The target is a metal-dependent hydrolase; the sequence shown may be only one of its domains.

Target sequence: MNARGHFLVGAATGIALSLTKQLIQKELYPAREFDFGECATYALVGGGMALVPDLLEPSLRNPNHRQFCHSVVFGGLVLYACCGKHTHSLPVAARDLLAVGAMAYCSHLSVDALTPRSIRFC

Starting binder, 66 residues: MIIKYQIKFLKKFAKRNPGNPKAQKVAKKMEKKLEKAEKEVEKVPDPEVDIIMSIVLTALLYKAIN

Computed backbone of the complex, before any changes:
């Protein structure tokens, strides 16, 4: 999948995460109105972060650009770095954006995992 | 695929509010609905359909709760 495709999947991930968050918030606070600004922000962050794996390990001519930064283990490291216990001192808005970014990064890896070449474990 | 990330994100919110039984109940209800939606998306092995179904099912859940 090309960069445009990864951006769209990452943006869709961000939108879906914003909708999930706002649905639970609506249940807790029924007077709350939908925040379209958050949805747009998560879409942009999601789309941008979905491009990062190929920025870290670009394809120069061809074949083996999918190295450690495209691995299952590295996807787990990104999730830990962005969502781990050490982030609990941050404001909730920042923690949520970090989670969106990490999940969008992993959406790139998930899409690559569906291809015949797939991704490496480490 | 996208629904799996939605479930992970939802579990994160639930852990943030451990002493709030209303938040736990809402998170559990929504997790069950997302798991049902994931089973429907898995029947159609197309990444583009996965994206569309994830957004549509989340929007329908929002409307159903209102």

The structures and binding outcomes described here were all computed from modelled complexes of the two proteins, and none was measured.

The starting design served as the first parent, a title that passed to any mutant scoring above it. The first mutant was Y5F + M30R + I65P. In the parent, the binder's Tyr5, on helix 1, lay against the target's Thr13, Met103, Cys106 and Ser107, and its side chain hydrogen-bonded to Ser110 and to the backbone of Cys106. Met30, on helix 2, covered Thr20, Leu23 and Ile24, while Ile65, in the C-terminal loop, touched Leu23 and Glu27. The calculation strongly disfavored the combination, and the parent stayed. The model gave no reliable placement for the new side chains, so there were no new contacts to compare. Proline restricts the backbone and may have contributed, but the three mutations cannot be separated here.

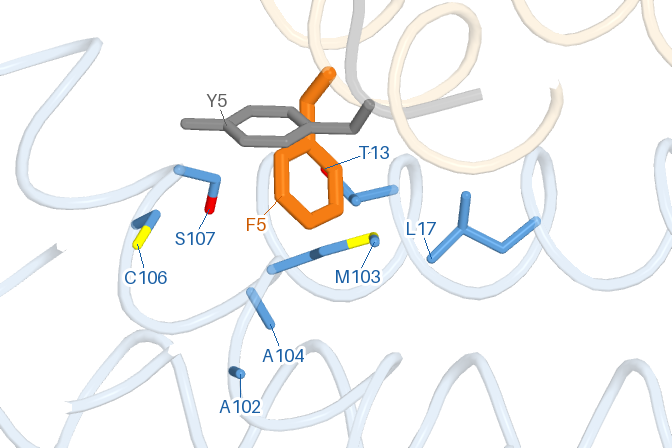
Y5F, with the old side chain in gray, the new one in orange and the target's Thr13, Leu17, Ala102, Met103, Ala104, Cys106 and Ser107 in blue, laid onto the parent's pose. Here and below, any dashes link polar atoms that lie close in one sampled model; a bond that most other predictions lack is treated as absent in the text.

Next came R16M + L61V + Y62H. Arg16, on helix 1, rested on the target's Val92 and formed a salt bridge with Asp96, though it also sat near the like-charged Arg95. On helix 3, Leu61 made only marginal contact with Leu23, which Tyr62 covered more fully. Predicted affinity fell steeply, and none of the three mutations was kept. The binding pose was again too uncertain to read. Losing the salt bridge to Asp96 is a plausible part of the cost, but the changes on helix 3 could account for it equally well.

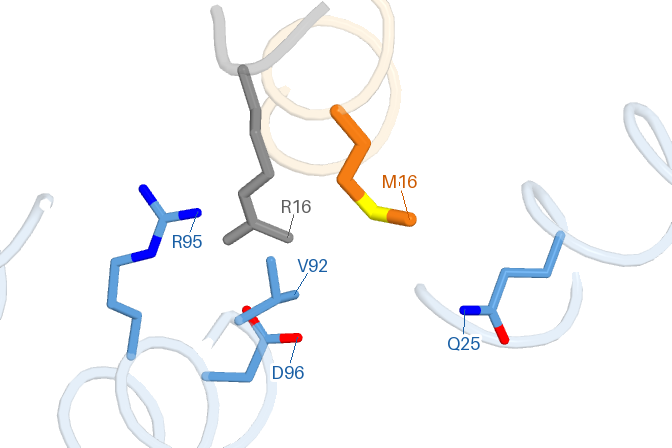
R16M laid onto the parent's pose, with the target's Gln25, Val92, Arg95 and Asp96.

M1F altered the binder's first residue, which sits in a short loop ahead of helix 1. The parent's Met1 lay against the target's Ser110 and Val111. The mutant scored below the parent, so methionine was retained. No dependable contacts were modelled for Phe1. A rigid aromatic ring probably suits this spot less well than methionine's slim, flexible chain.

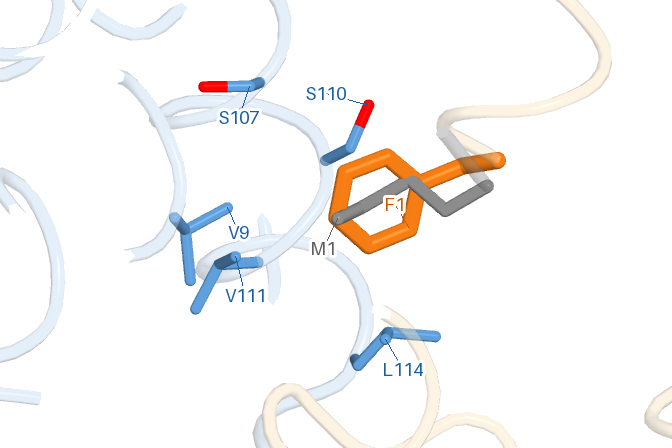
M1F, with the target's Val9, Ser107, Ser110, Val111 and Leu114.

F9W exchanged one aromatic residue for a larger one in the middle of helix 1. Phe9 touched the target's Leu17, Lys21, Asp96, Ala99 and Met103, a mostly greasy group with charged residues at its margin. The modelled interaction became weaker, and Phe9 stayed. Trp9 had no trustworthy pose; the likely problem was its extra bulk among so many close neighbors.

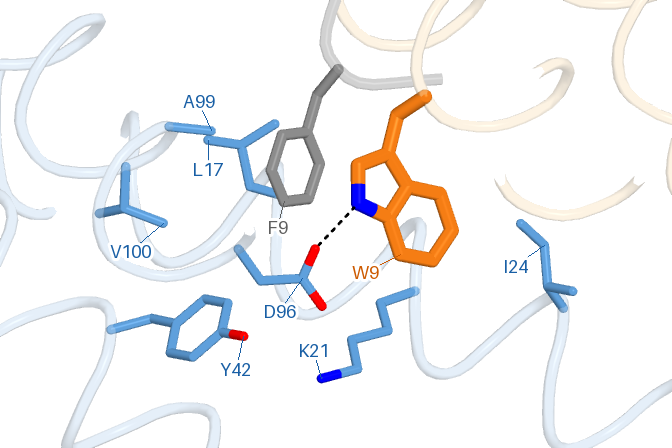
F9W, with the target's Leu17, Lys21, Ile24, Tyr42, Asp96, Ala99 and Val100.

R16D returned to position 16 and reversed its charge. The arginine still had its contact with Val92, its salt bridge with Asp96 and its unfavorable closeness to Arg95. This mutant scored above the parent and replaced it. Asp16 hydrogen-bonded to the target's His88 but now sat near the like-charged Asp96. Elsewhere, the binder's Lys8 gained contacts with Leu79 and Met103, and Lys12 gained one with Cys83, while Met30 lost Thr20. Relief from the repulsion with Arg95 may have helped, although the exchange of contacts does not fully explain the gain.

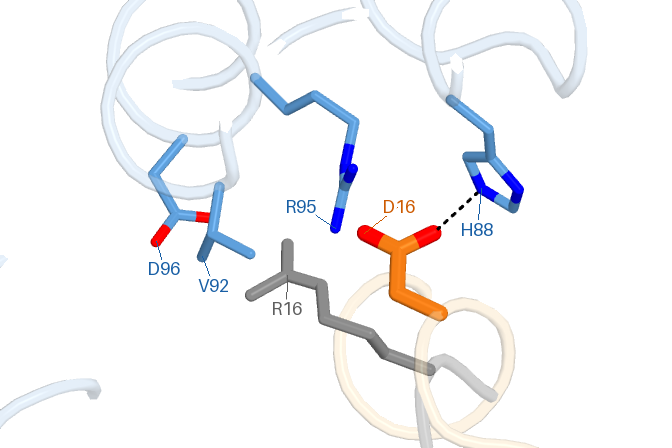
R16D, with the target's His88, Val92, Arg95 and Asp96.

I65A trimmed the side chain in the C-terminal loop, where Ile65 touched the target's Leu23 and Glu27. Predicted affinity was essentially unchanged, and the parent was kept. Ala65 only grazed the same two residues, which suggests that the bulk of isoleucine contributed little here.

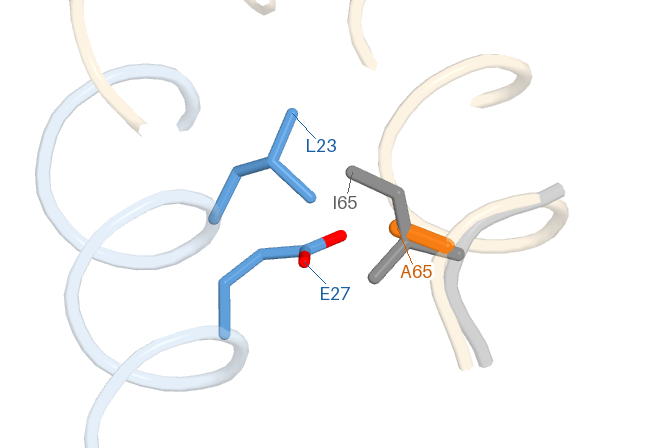
I65A, with the target's Leu23 and Glu27.

M30E + A64D + I65A combined that same trim with two new mutations. Met30, on helix 2, was now touching only the target's Leu23; Ala64, near the end of helix 3, had no steady contact with the target; and Ile65 still met Leu23 and Glu27. The calculation favored the triple mutant, and all three mutations were carried forward. Glu30 touched Leu23 and Glu27, the latter a like charge, while Ala65 kept only Glu27. Tyr62 gained Lys26, Lys8 lost Leu79, and Asp64 still made no steady contact. Because I65A alone had been neutral in this same parent, the gain probably came from M30E, A64D or the combination, but the contacts do not show which.

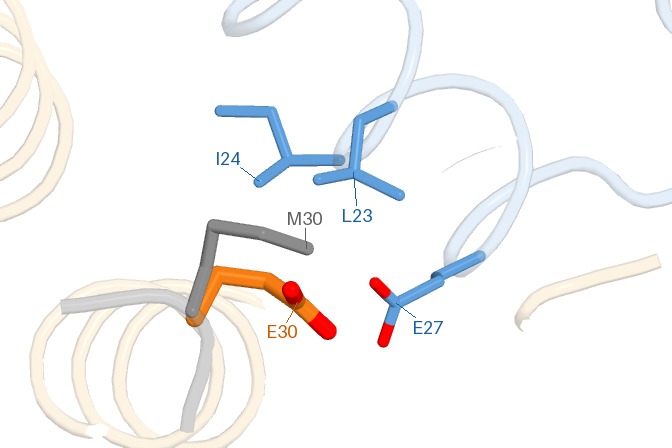
M30E, with the target's Leu23, Ile24 and Glu27.

F9Q + F13Y + E30R changed two aromatic positions on helix 1 and the new glutamate on helix 2. Phe9 held the contacts already described, Phe13 covered the target's Ile24 and Leu28, and Glu30 lay against Leu23 and close to Glu27. The mutant scored far below the parent, which remained in place. No new contacts could be read with confidence. Replacing Phe9 with a polar, non-aromatic glutamine is a reasonable suspect, since its surroundings are largely greasy, but the other two mutations may share the blame.

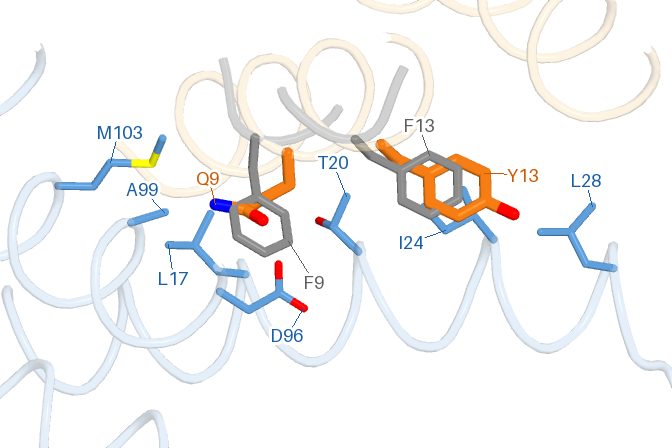
F9Q and F13Y laid onto the parent's pose, with the target's Leu17, Thr20, Ile24, Leu28, Asp96, Ala99 and Met103.

M1A shortened the binder's first side chain, which still rested on the target's Ser110 and Val111. The drop in predicted affinity was large, and Met1 was kept. Ala1 had no reliable pose. Its side chain is probably too small to cover the surface that methionine reaches.

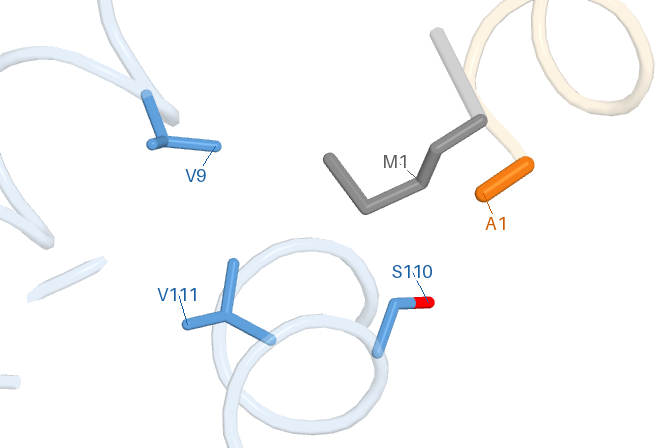
M1A laid onto the parent's pose, with the target's Val9, Ser110 and Val111.

K22E reversed a charge near the start of helix 2, where Lys22 lay along the target's Leu28. The calculation disfavored the mutant heavily, so the lysine stayed. The new side chain could not be placed with confidence. Glu27 is next to Leu28 in the target's chain, so repulsion between like charges is possible, though a single lost contact would not explain so large a fall.

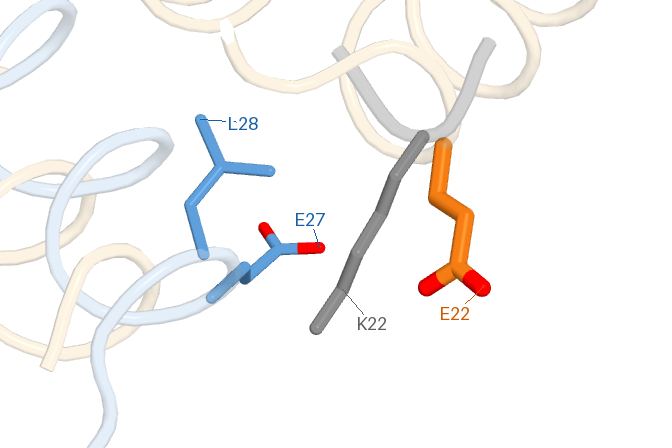
K22E laid onto the parent's pose, with the target's Glu27 and Leu28.

M1Y put a tyrosine where Met1 touched the target's Ser110 and Val111. The mutant ended up far below the parent, and methionine was again retained. Tyr1 had no dependable contacts. As with phenylalanine, the likely difficulty was fitting a bulky ring into a place that suits a flexible chain.

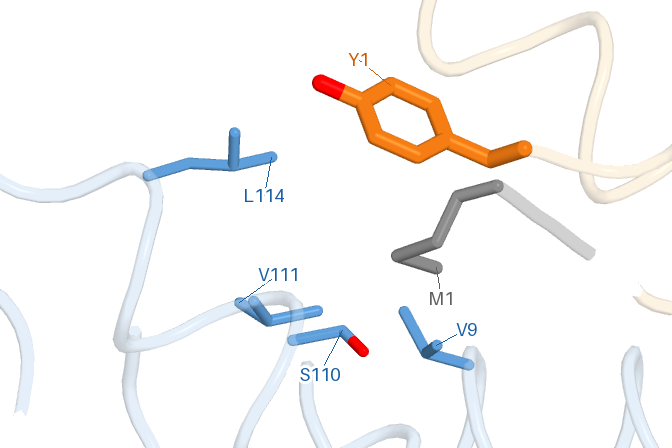
M1Y laid onto the parent's pose, with the target's Val9, Ser110, Val111 and Leu114.

Y5S + A23M + I55Y touched all three helices. Tyr5 lay against the target's Met103, Cys106 and Ser107 and kept both side-chain hydrogen bonds, to Ser110 and to the backbone of Cys106. Ala23, on helix 2, met Leu28, and Ile55, on helix 3, met Ala12. The modelled interaction weakened severely, leaving the parent unchanged. The pose was unreliable. Serine lacks the ring that covered Met103, while A23M and I55Y both added bulk at close contacts; any of these could have done the damage.

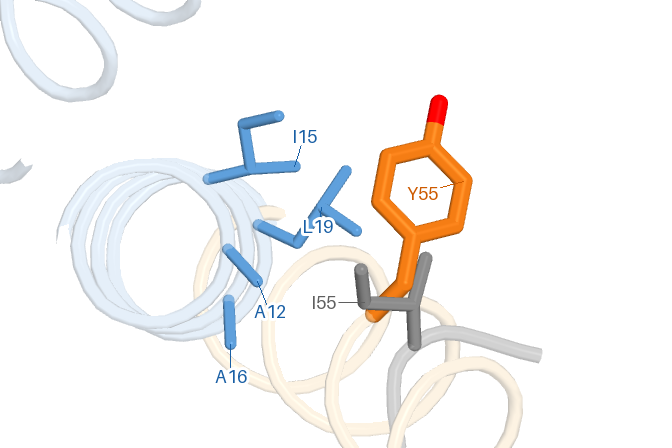
I55Y laid onto the parent's pose, with the target's Ala12, Ile15, Ala16 and Leu19.

Y5F, this time alone, removed only the hydroxyl group from Tyr5, and with it the means of making the two hydrogen bonds to Ser110 and the backbone of Cys106. The ring's contacts were with Met103, Cys106 and Ser107. Predicted affinity increased by a large margin, and the mutant became the parent. Phe5 kept those three contacts and added Thr13. Elsewhere, the binder's Pro47 met the target's Met1, and the backbones of Tyr62 and Ala65 each hydrogen-bonded to Lys26. The hydroxyl group was probably costly to bury, by more than its hydrogen bonds repaid. The earlier failure of Y5F in company therefore probably owed more to M30R, I65P or the different parent.

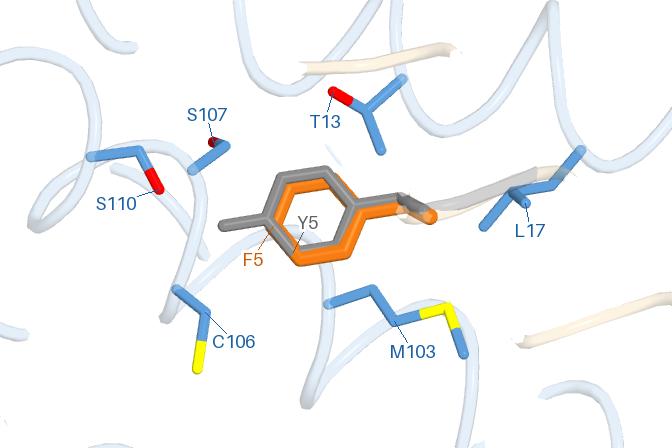
Y5F, with the target's Thr13, Leu17, Met103, Cys106, Ser107 and Ser110.

M1T + K29L + T58N followed. Met1 now touched the target's Ser107, Ser110 and Val111; Lys29, on helix 2, formed a salt bridge with Glu27; and Thr58, on helix 3, lay against Leu19. The triple mutant scored far below the parent, and none of it was kept. No confident contacts emerged. K29L gave up the salt bridge and M1T shortened the methionine, so either could have contributed.

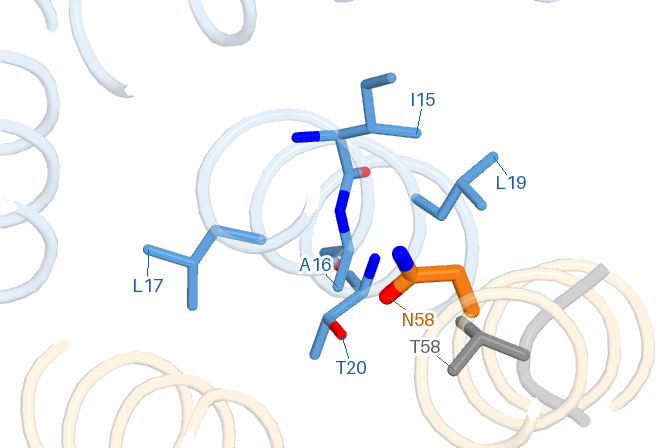
T58N laid onto the parent's pose, with the target's Ile15, Ala16, Leu17, Leu19 and Thr20.

Q6Y + K29A + Y62R again removed Lys29 and its salt bridge with Glu27. Gln6, on helix 1, touched the target's Ala16 and hydrogen-bonded to Thr20. Tyr62 covered Gln22, Leu23, Lys26 and Phe34, with its backbone hydrogen-bonded to Lys26. Strongly disfavored by the calculation, the mutant left the parent in place. Its contacts could not be read. Arginine at position 62 would bring a positive charge toward Lys26, one possible cause among three.

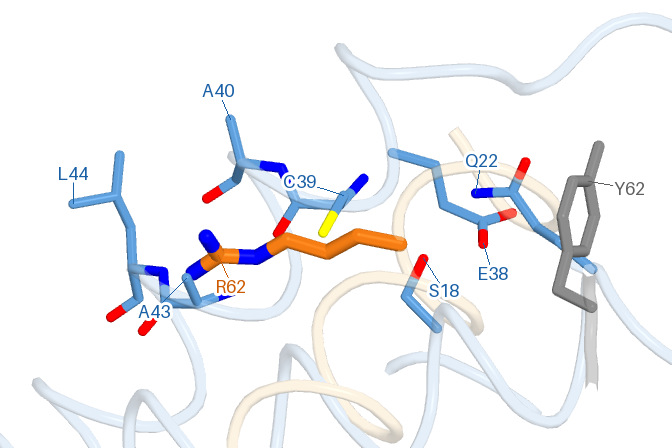
Y62R laid onto the parent's pose, with the target's Ser18, Gln22, Glu38, Cys39, Ala40, Ala43 and Leu44.

K8V + P45V + I55D paired two lightly engaged positions with a more buried one. Lys8, on helix 1, and Pro45, in the loop before helix 3, only brushed the target's Met103 and Leu114, respectively, whereas Ile55 lay against Ala12 and Ile15. Predicted affinity decreased sharply, and the parent stood. The model offered no reliable pose. A charged aspartate facing two greasy residues is the likeliest culprit, though the other mutations were not tested apart.

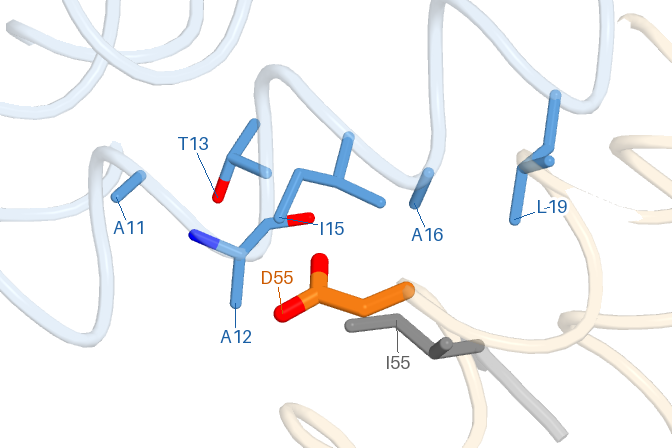
I55D laid onto the parent's pose, with the target's Ala11, Ala12, Thr13, Ile15, Ala16 and Leu19.

The best design carried Y5F + R16D + M30E + A64D + I65A and scored far above the starting design, with a confidently modelled interface.

Best design: MIIKFQIKFLKKFAKDNPGNPKAQKVAKKEEKKLEKAEKEVEKVPDPEVDIIMSIVLTALLYKDAN

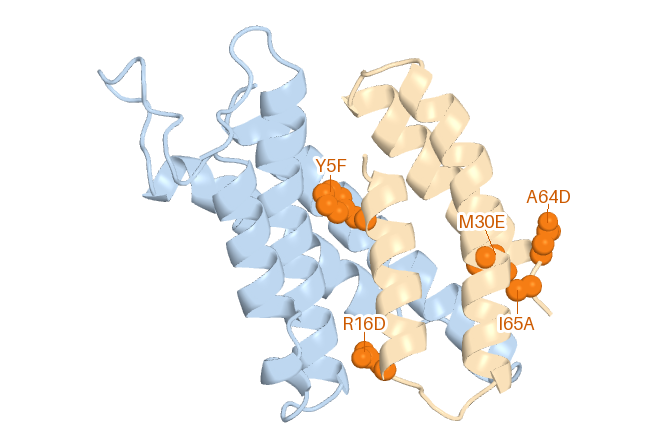
The whole final complex, with the target in pale blue, the binder in pale orange and the side chains that differ from the start as orange spheres.

For this target, the predictions favor a binder whose first helix presents a greasy, closely fitted face. Position 5 wants an aromatic ring without a hydroxyl group, set against Thr13, Met103, Cys106 and Ser107. Position 9 wants phenylalanine: tryptophan scored lower by itself, and glutamine failed in company. Position 1 wants methionine, since alanine, phenylalanine and tyrosine each scored lower alone.

Charge matters around the rim. Aspartate at position 16 was favored over arginine, and in the final model it formed a salt bridge with Arg95 while the binder's Lys12 paired with Asp96. Lysine is the safer choice at position 22, where glutamate was costly. Lys29, paired with Glu27, is also worth keeping, although it was only ever replaced alongside other residues.

On helix 3, Ile55 against Ala12 and Ile15 and Tyr62 over Leu23, Lys26 and Phe34 look best left as they are, with the same reservation. Position 65 tolerates a small side chain. Glutamate at position 30 belongs to a favored combination, but its own share is unknown. What to avoid, on these predictions, is a buried hydroxyl group at position 5, a shortened or aromatic residue at position 1, and a bulkier ring at position 9.